# A nanobody against a bacterial MIP18 family-like protein

The binder covers a surface made of a helix, the strands beside it and a connecting loop, where hydrophobic residues and glycines lie among acidic side chains. This surface belongs to a bacterial MIP18 family-like domain-containing protein.

Target sequence: MLDERTIERVKREIYDALRSVDDPELGVNLVDLGLIYGIQLTPDGFVTIRMTLTTPGCPMHESLADGVGAALAHIPELMGGEIELVWEPRWTPERLTPEGRRLLGLA

Starting nanobody (VHH): EVQLVESGGGLVQPGGSLTLSCAASGFRDLDGDMAWYRQAPGKKRELVAFINPDDPDEYMDSVKGRFTISRDNAKNSVYLQMNSLRAEDTAVYYCAAYSNRRWLFSWGQGTLVTVSS

Predicted starting complex, target first:
Amino acid sequence: MLDERTIERVKREIYDALRSVDDPELGVNLVDLGLIYGIQLTPDGFVTIRMTLTTPGCPMHESLADGVGAALAHIPELMGGEIELVWEPRWTPERLTPEGRRLLGLA
Amino acid sequence: EVQLVESGGGLVQPGGSLTLSCAASGFRDLDGDMAWYRQAPGKKRELVAFINPDDPDEYMDSVKGRFTISRDNAKNSVYLQMNSLRAEDTAVYYCAAYSNRRWLFSWGQGTLVTVSS
């Protein structure tokens, strides 16, 4: 159903929506923390968010998972999705964006 | 394989009532939040109400006191009781389910509510 141009546009909209979702421990959005490792979107509208957490092996807060889903609810091309929690490559502070570093007071 | 199916929409006069239903199939554990959204012609989809097993239900301001969300876990279903309906409530209504890293939206058909004399 979705063609390649639409998939690429919707992926960008997904990244933008994820900027509204904060990590509940650090209070900084997921994109600026560098927690989003990838976005896969199928032509039938199912998205997989490949992401990690700052503490290795920690279980994901349910509020964070629900927040991701809720942020994506405004994107009409999406029929649903899931989070694929990954631990490789391991998250380090080097993954912070310049804005993420500023928000955390690190430079 | 996973589906949410809405029903209960229809034509109703201002001040009237409707009960919407949403049944989930193929989604084994609906243990998280469930929600109703609506989309009027030419407008963005908006959150109407959501229900969490452990917290008070939440509603958009314009429907507080008129709409009630509820769930029946045995039937894997969520309901929206809509009272004192107004013309601005006219929209296609959709349900959503959230469960531990997964979510499903029913953006396909929804159920149409038309409030008109």

Nothing here is measured in a lab: structures and outcomes alike are computed predictions. Numbering runs sequentially along each chain rather than by an antibody scheme, and every mutation is in the binder.

## CDR3 between helix and strand

Binder W103, in the CDR3 loop, lies against target V68, G69, L72 and G80 through I83, with a backbone hydrogen bond to G81. Is the W103N variant predicted to bind more strongly than the starting design, or more weakly?

Much more strongly, and it becomes the best design so far. The pose shifts: N103 pairs its backbone with target I83, replacing binder R101 there, and binder N100 reaches the helix. Binder F105 now fills the site the tryptophan held, so the gain may owe more to this rearrangement than to asparagine itself.

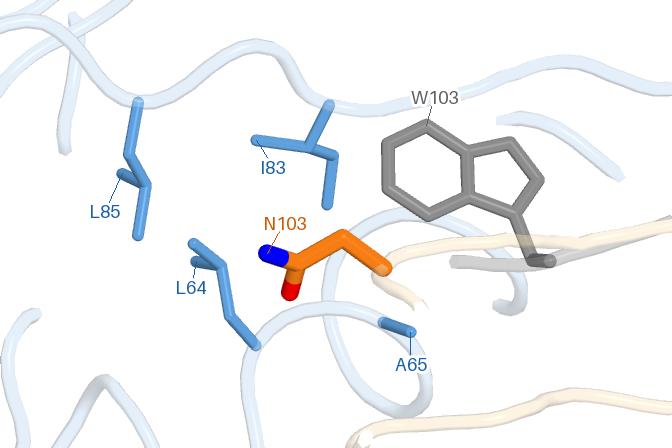
W103N with the old binder laid onto the new pose, showing the old side chain in gray, the new in orange and target L64, A65, I83 and L85 in blue. Throughout, dashed lines are the polar contacts of just the one model drawn; the description keeps to bonds found in a majority of the models.

Binder F105 now touches target V47, V68, G69, L72 and G80 through I83. Does F105S raise predicted binding?

No, it lowers it sharply, and no reliable pose emerges. A small, polar serine probably cannot fill this hydrophobic hollow between helix and strand.

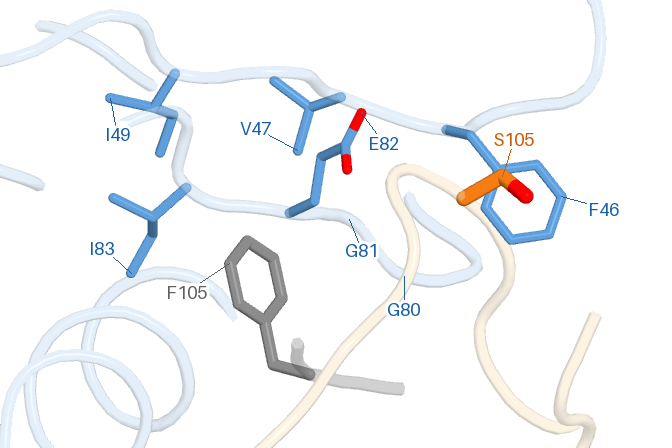
F105S laid onto the earlier design's pose, near target V47, I49 and G80 through I83.

## Along the helix

Binder N100 touches target E62 and S63 and hydrogen-bonds to the backbone of E62, L64, A65 and D66, as well as the D66 side chain. Is N100G a predicted gain, a loss or a wash?

A large loss. Glycine keeps no lasting contact, and binder D33 and F105 also give up some packing. The asparagine amide, which can both donate and accept hydrogen bonds, probably ties the loop to the helix.

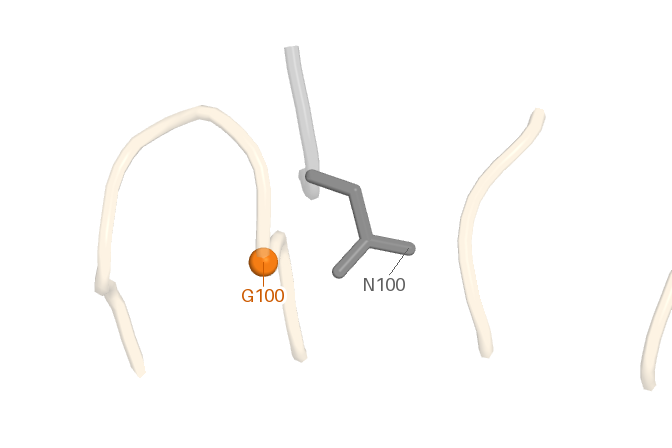
N100G, with the old binder laid onto the new pose.

Binder D33, in CDR1, rests against target D66 and bonds to it through its own backbone, although both are negatively charged. What does D33H do to the modelled strength of the complex?

It weakens it. Histidine still touches and hydrogen-bonds to D66, though no longer through its backbone. The like-charge pairing is gone, but a bulkier ring may cost more than that saves.

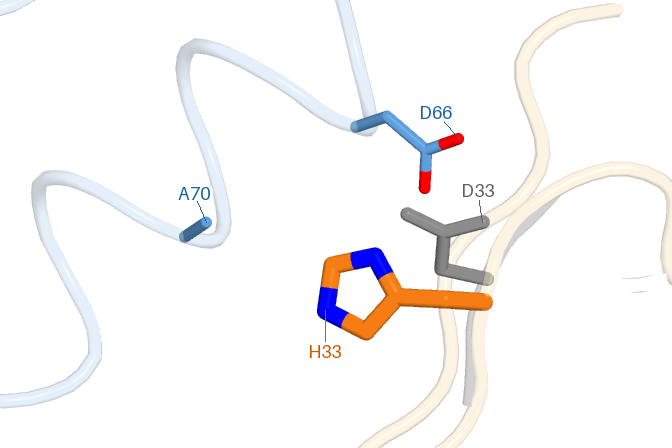
D33H beside target D66 and A70.

Binder Y98, in CDR3, lies on target A65, D66 and G69. Would Y98W be expected to outcompete the best design so far?

No, it would plausibly lose by a wide margin. Tryptophan keeps A65 and D66 but loses G69, and binder D33 stops packing against D66. The larger ring may fit this helix surface poorly.

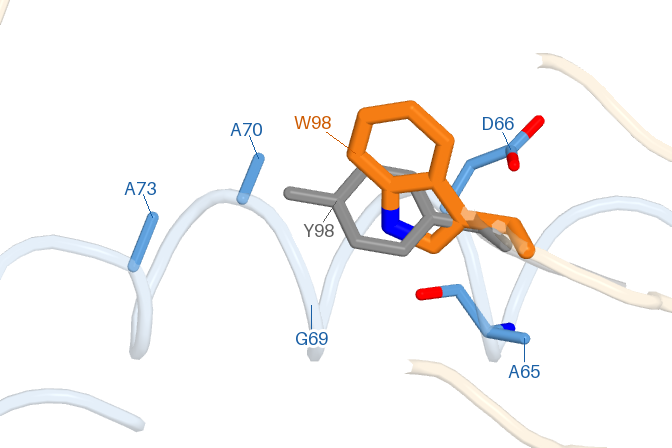
Y98W with target A65, D66, G69, A70 and A73.

## The strand edge and the hollow beside it

Binder S106, in CDR3, hydrogen-bonds to the backbone of target M79. Which better describes S106D in the prediction, a stronger binder or a weaker one?

A far weaker one, with no dependable placement on the target. Aspartate cannot donate a hydrogen bond as serine can, and its charge may be unwelcome on an acidic surface.

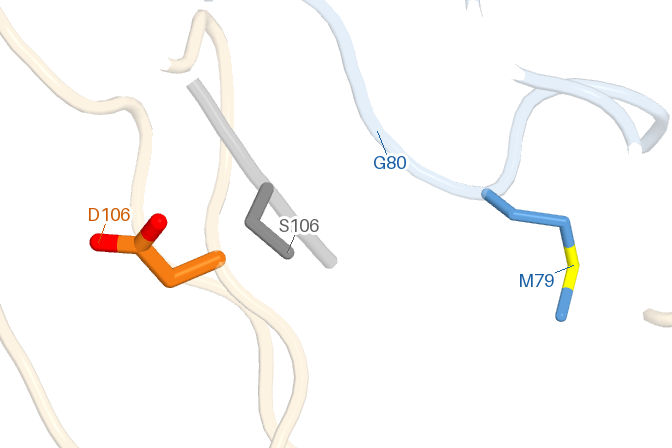
S106D near target M79 and G80.

S106R replaces the same serine, with its bond to target M79. Does it raise predicted binding?

It does, and it joins W103N in the best design so far. Arginine leans on target F46 and hydrogen-bonds to the backbone of G81. Its reach and hydrogen-bond donors probably help. Its positive charge may also suit this surface, though no salt bridge appears.

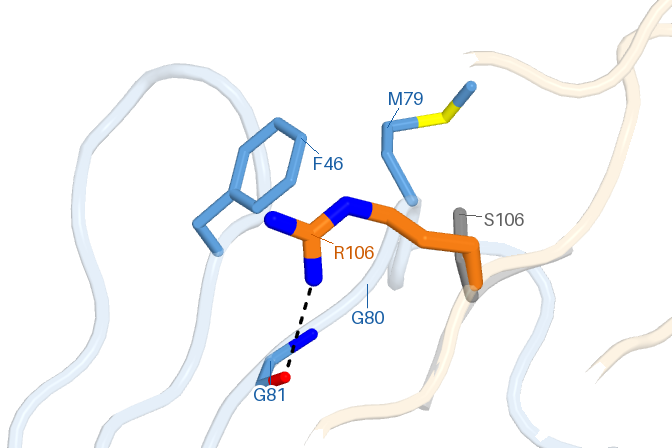
S106R with target F46, M79, G80 and G81.

Next door, binder F105 still occupies the hollow lined by target V47, V68, L72 and I83. Does F105H come out as a computed gain, a loss or a wash?

A heavy loss, leaving the pose uncertain. Histidine is aromatic but smaller and more polar, which suggests that a ring alone does not satisfy this site.

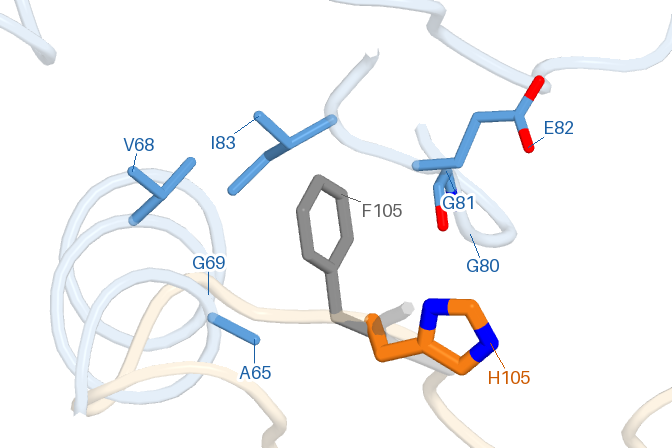
F105H laid onto the earlier design's pose, near target V68, G69 and G80 through I83.

Binder F105 also pairs its backbone with target G81. What does F105P do to the predicted strength of the complex?

It weakens it greatly. Proline only grazes target M79, G80 and G81, and the binder shifts, with framework K44 and R45 gaining contacts around the target's loop while D33 leaves target D66. Proline has neither an aromatic ring nor a backbone NH, so packing and strand pairing probably both suffer.

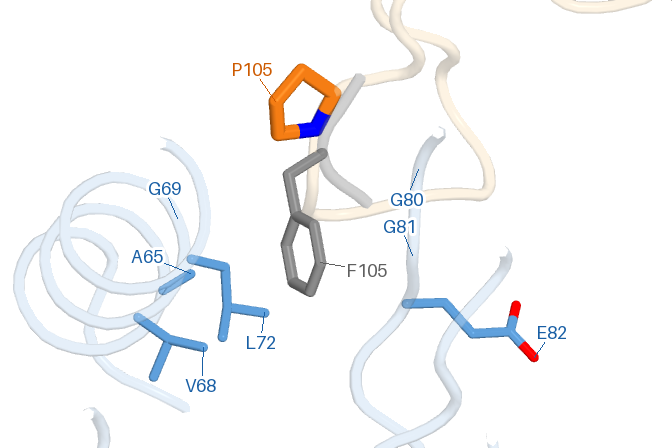
F105P with target V68, G69, L72, G80 and G81.

## Around target D66

Binder N100 still hydrogen-bonds along the target helix between E62 and D66. Would N100S be expected to outcompete the best design so far?

No, plausibly it would lose. Serine keeps only the bond to the E62 backbone, and binder D33 loses its backbone bond to target D66. A short hydroxyl seems to replace only part of the amide's network.

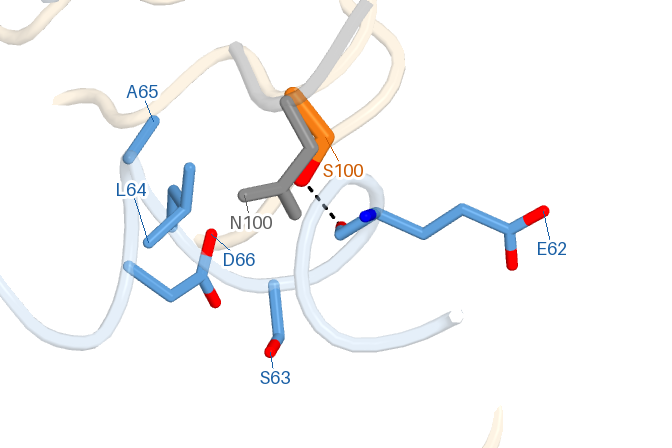
N100S beside target E62 through D66.

Binder D33 has its packing and backbone bond with target D66. Is the D33Y variant a stronger predicted binder, or a weaker one?

A weaker one. Tyrosine preserves both interactions, but binder Y37, Y98 and F105 lose touch with target H74, A65 and E82, respectively. Making room for the ring may disturb the wider interface.

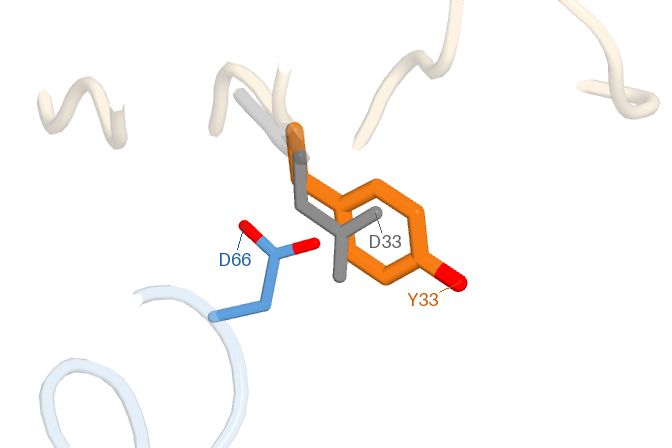
D33Y beside target D66.

D33F puts a ring with no hydroxyl in place of that same aspartate against target D66. Does it raise modelled binding?

No, it lowers it. The local packing and backbone bond survive, and binder Y98 gains target A70, but contacts with target H74 and E82 are lost. Histidine, tyrosine and phenylalanine all remove the like charge yet fare worse, pointing tentatively to bulk.

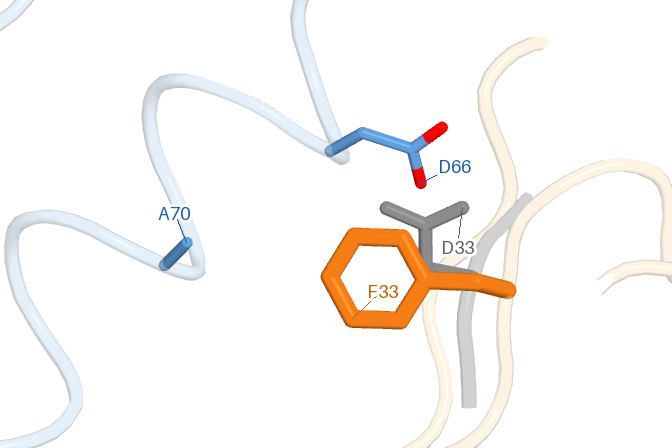
D33F beside target D66 and A70.

N100Q lengthens the binder side chain that bonds to the target's helix backbone and to D66. Is the prediction a gain, a loss or a wash?

A loss. Glutamine retains the bond to the D66 side chain but none to the backbone. The extra methylene probably carries the amide out of position.

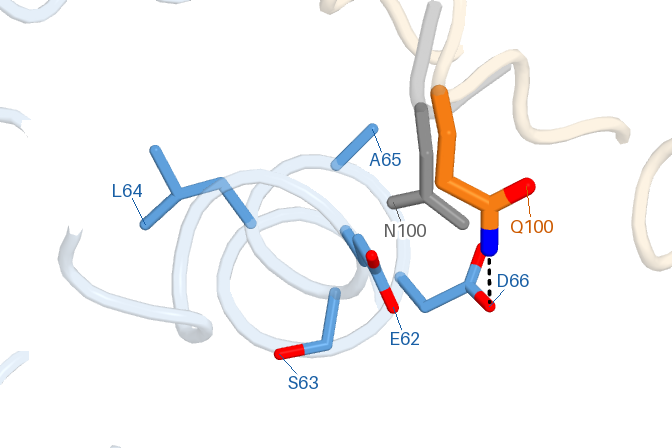
N100Q beside target E62 through D66.

## Around target I83

Binder N103 touches target I83 and pairs with it backbone to backbone. Would N103H be expected to outcompete the best design so far?

Plausibly not; they look evenly matched, and N103 stays. Histidine keeps both interactions and reaches target L85, while binder Y98 gains a bond to the backbone of target G69. These additions bring no clear benefit, perhaps because position 103 works mainly through its backbone.

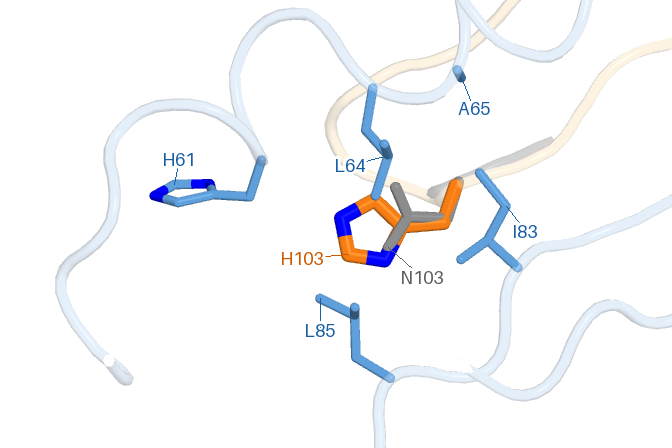
N103H with target H61, L64, A65, I83 and L85.

Binder F105 sits between target I83 and the helix residues V68, G69 and L72. With R106 now present, what does F105S do to the computed strength of the complex?

It again weakens it severely, and no trustworthy pose results. The arginine apparently cannot make up for the missing ring.

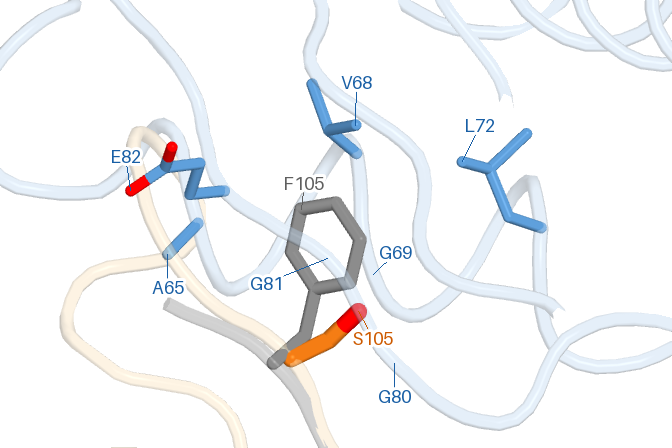
F105S laid onto the earlier design's pose, near target V68, G69, L72 and G81.

F105V swaps that ring, with its contacts to the target's helix and strand, for a branched hydrophobic side chain. Does it raise predicted binding?

No, it lowers it steeply, and the binder cannot be placed with confidence. Hydrophobicity alone seems insufficient, as valine is probably too short to span the hollow.

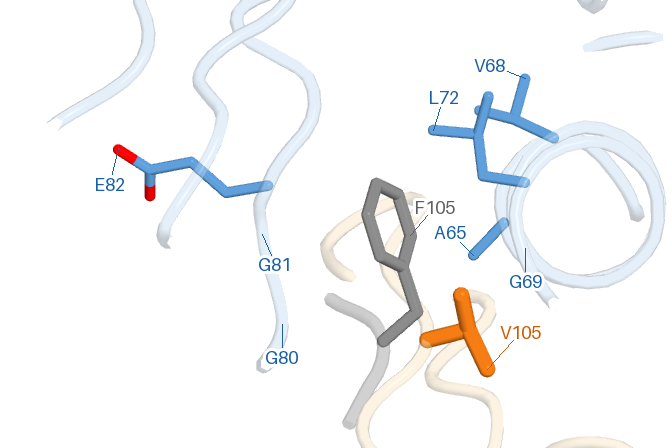
F105V laid onto the earlier design's pose, near target V68, G69, L72 and G81.

## The whole interface

The best design overall is W103N+S106R. Its interface is modelled with confidence, and it is predicted to bind far better than the start.

Final sequence: EVQLVESGGGLVQPGGSLTLSCAASGFRDLDGDMAWYRQAPGKKRELVAFINPDDPDEYMDSVKGRFTISRDNAKNSVYLQMNSLRAEDTAVYYCAAYSNRRNLFRWGQGTLVTVSS

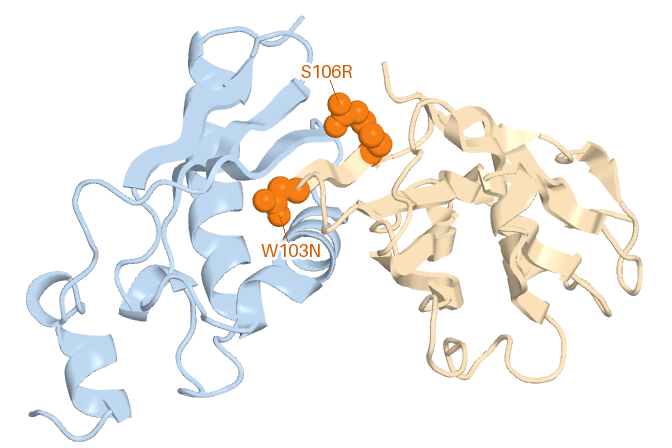
The final complex, with the target pale blue, the binder pale orange and the side chains of W103N+S106R as orange spheres.

The predictions favor a large, flat, nonpolar side chain at binder position 105, where phenylalanine fills the hollow between the target's helix and strand. Around it, the backbones of binder N103, F105 and W107 pair with target I83, G81 and M79. Position 103 accepts asparagine or histidine, while 106 does best with arginine reaching target F46.

Along the helix, they favor asparagine at binder position 100 for its well-placed amide, tyrosine over tryptophan at 98, and the compact aspartate at 33 despite its charge. Framework Y37, R45 and W107 cover the helix end and loop, though no trial tests them.

The changes to avoid, by these predictions, are smaller or more polar residues at 105, tryptophan at 103, aspartate at 106, rings at 33, and a shorter or longer side chain at 100.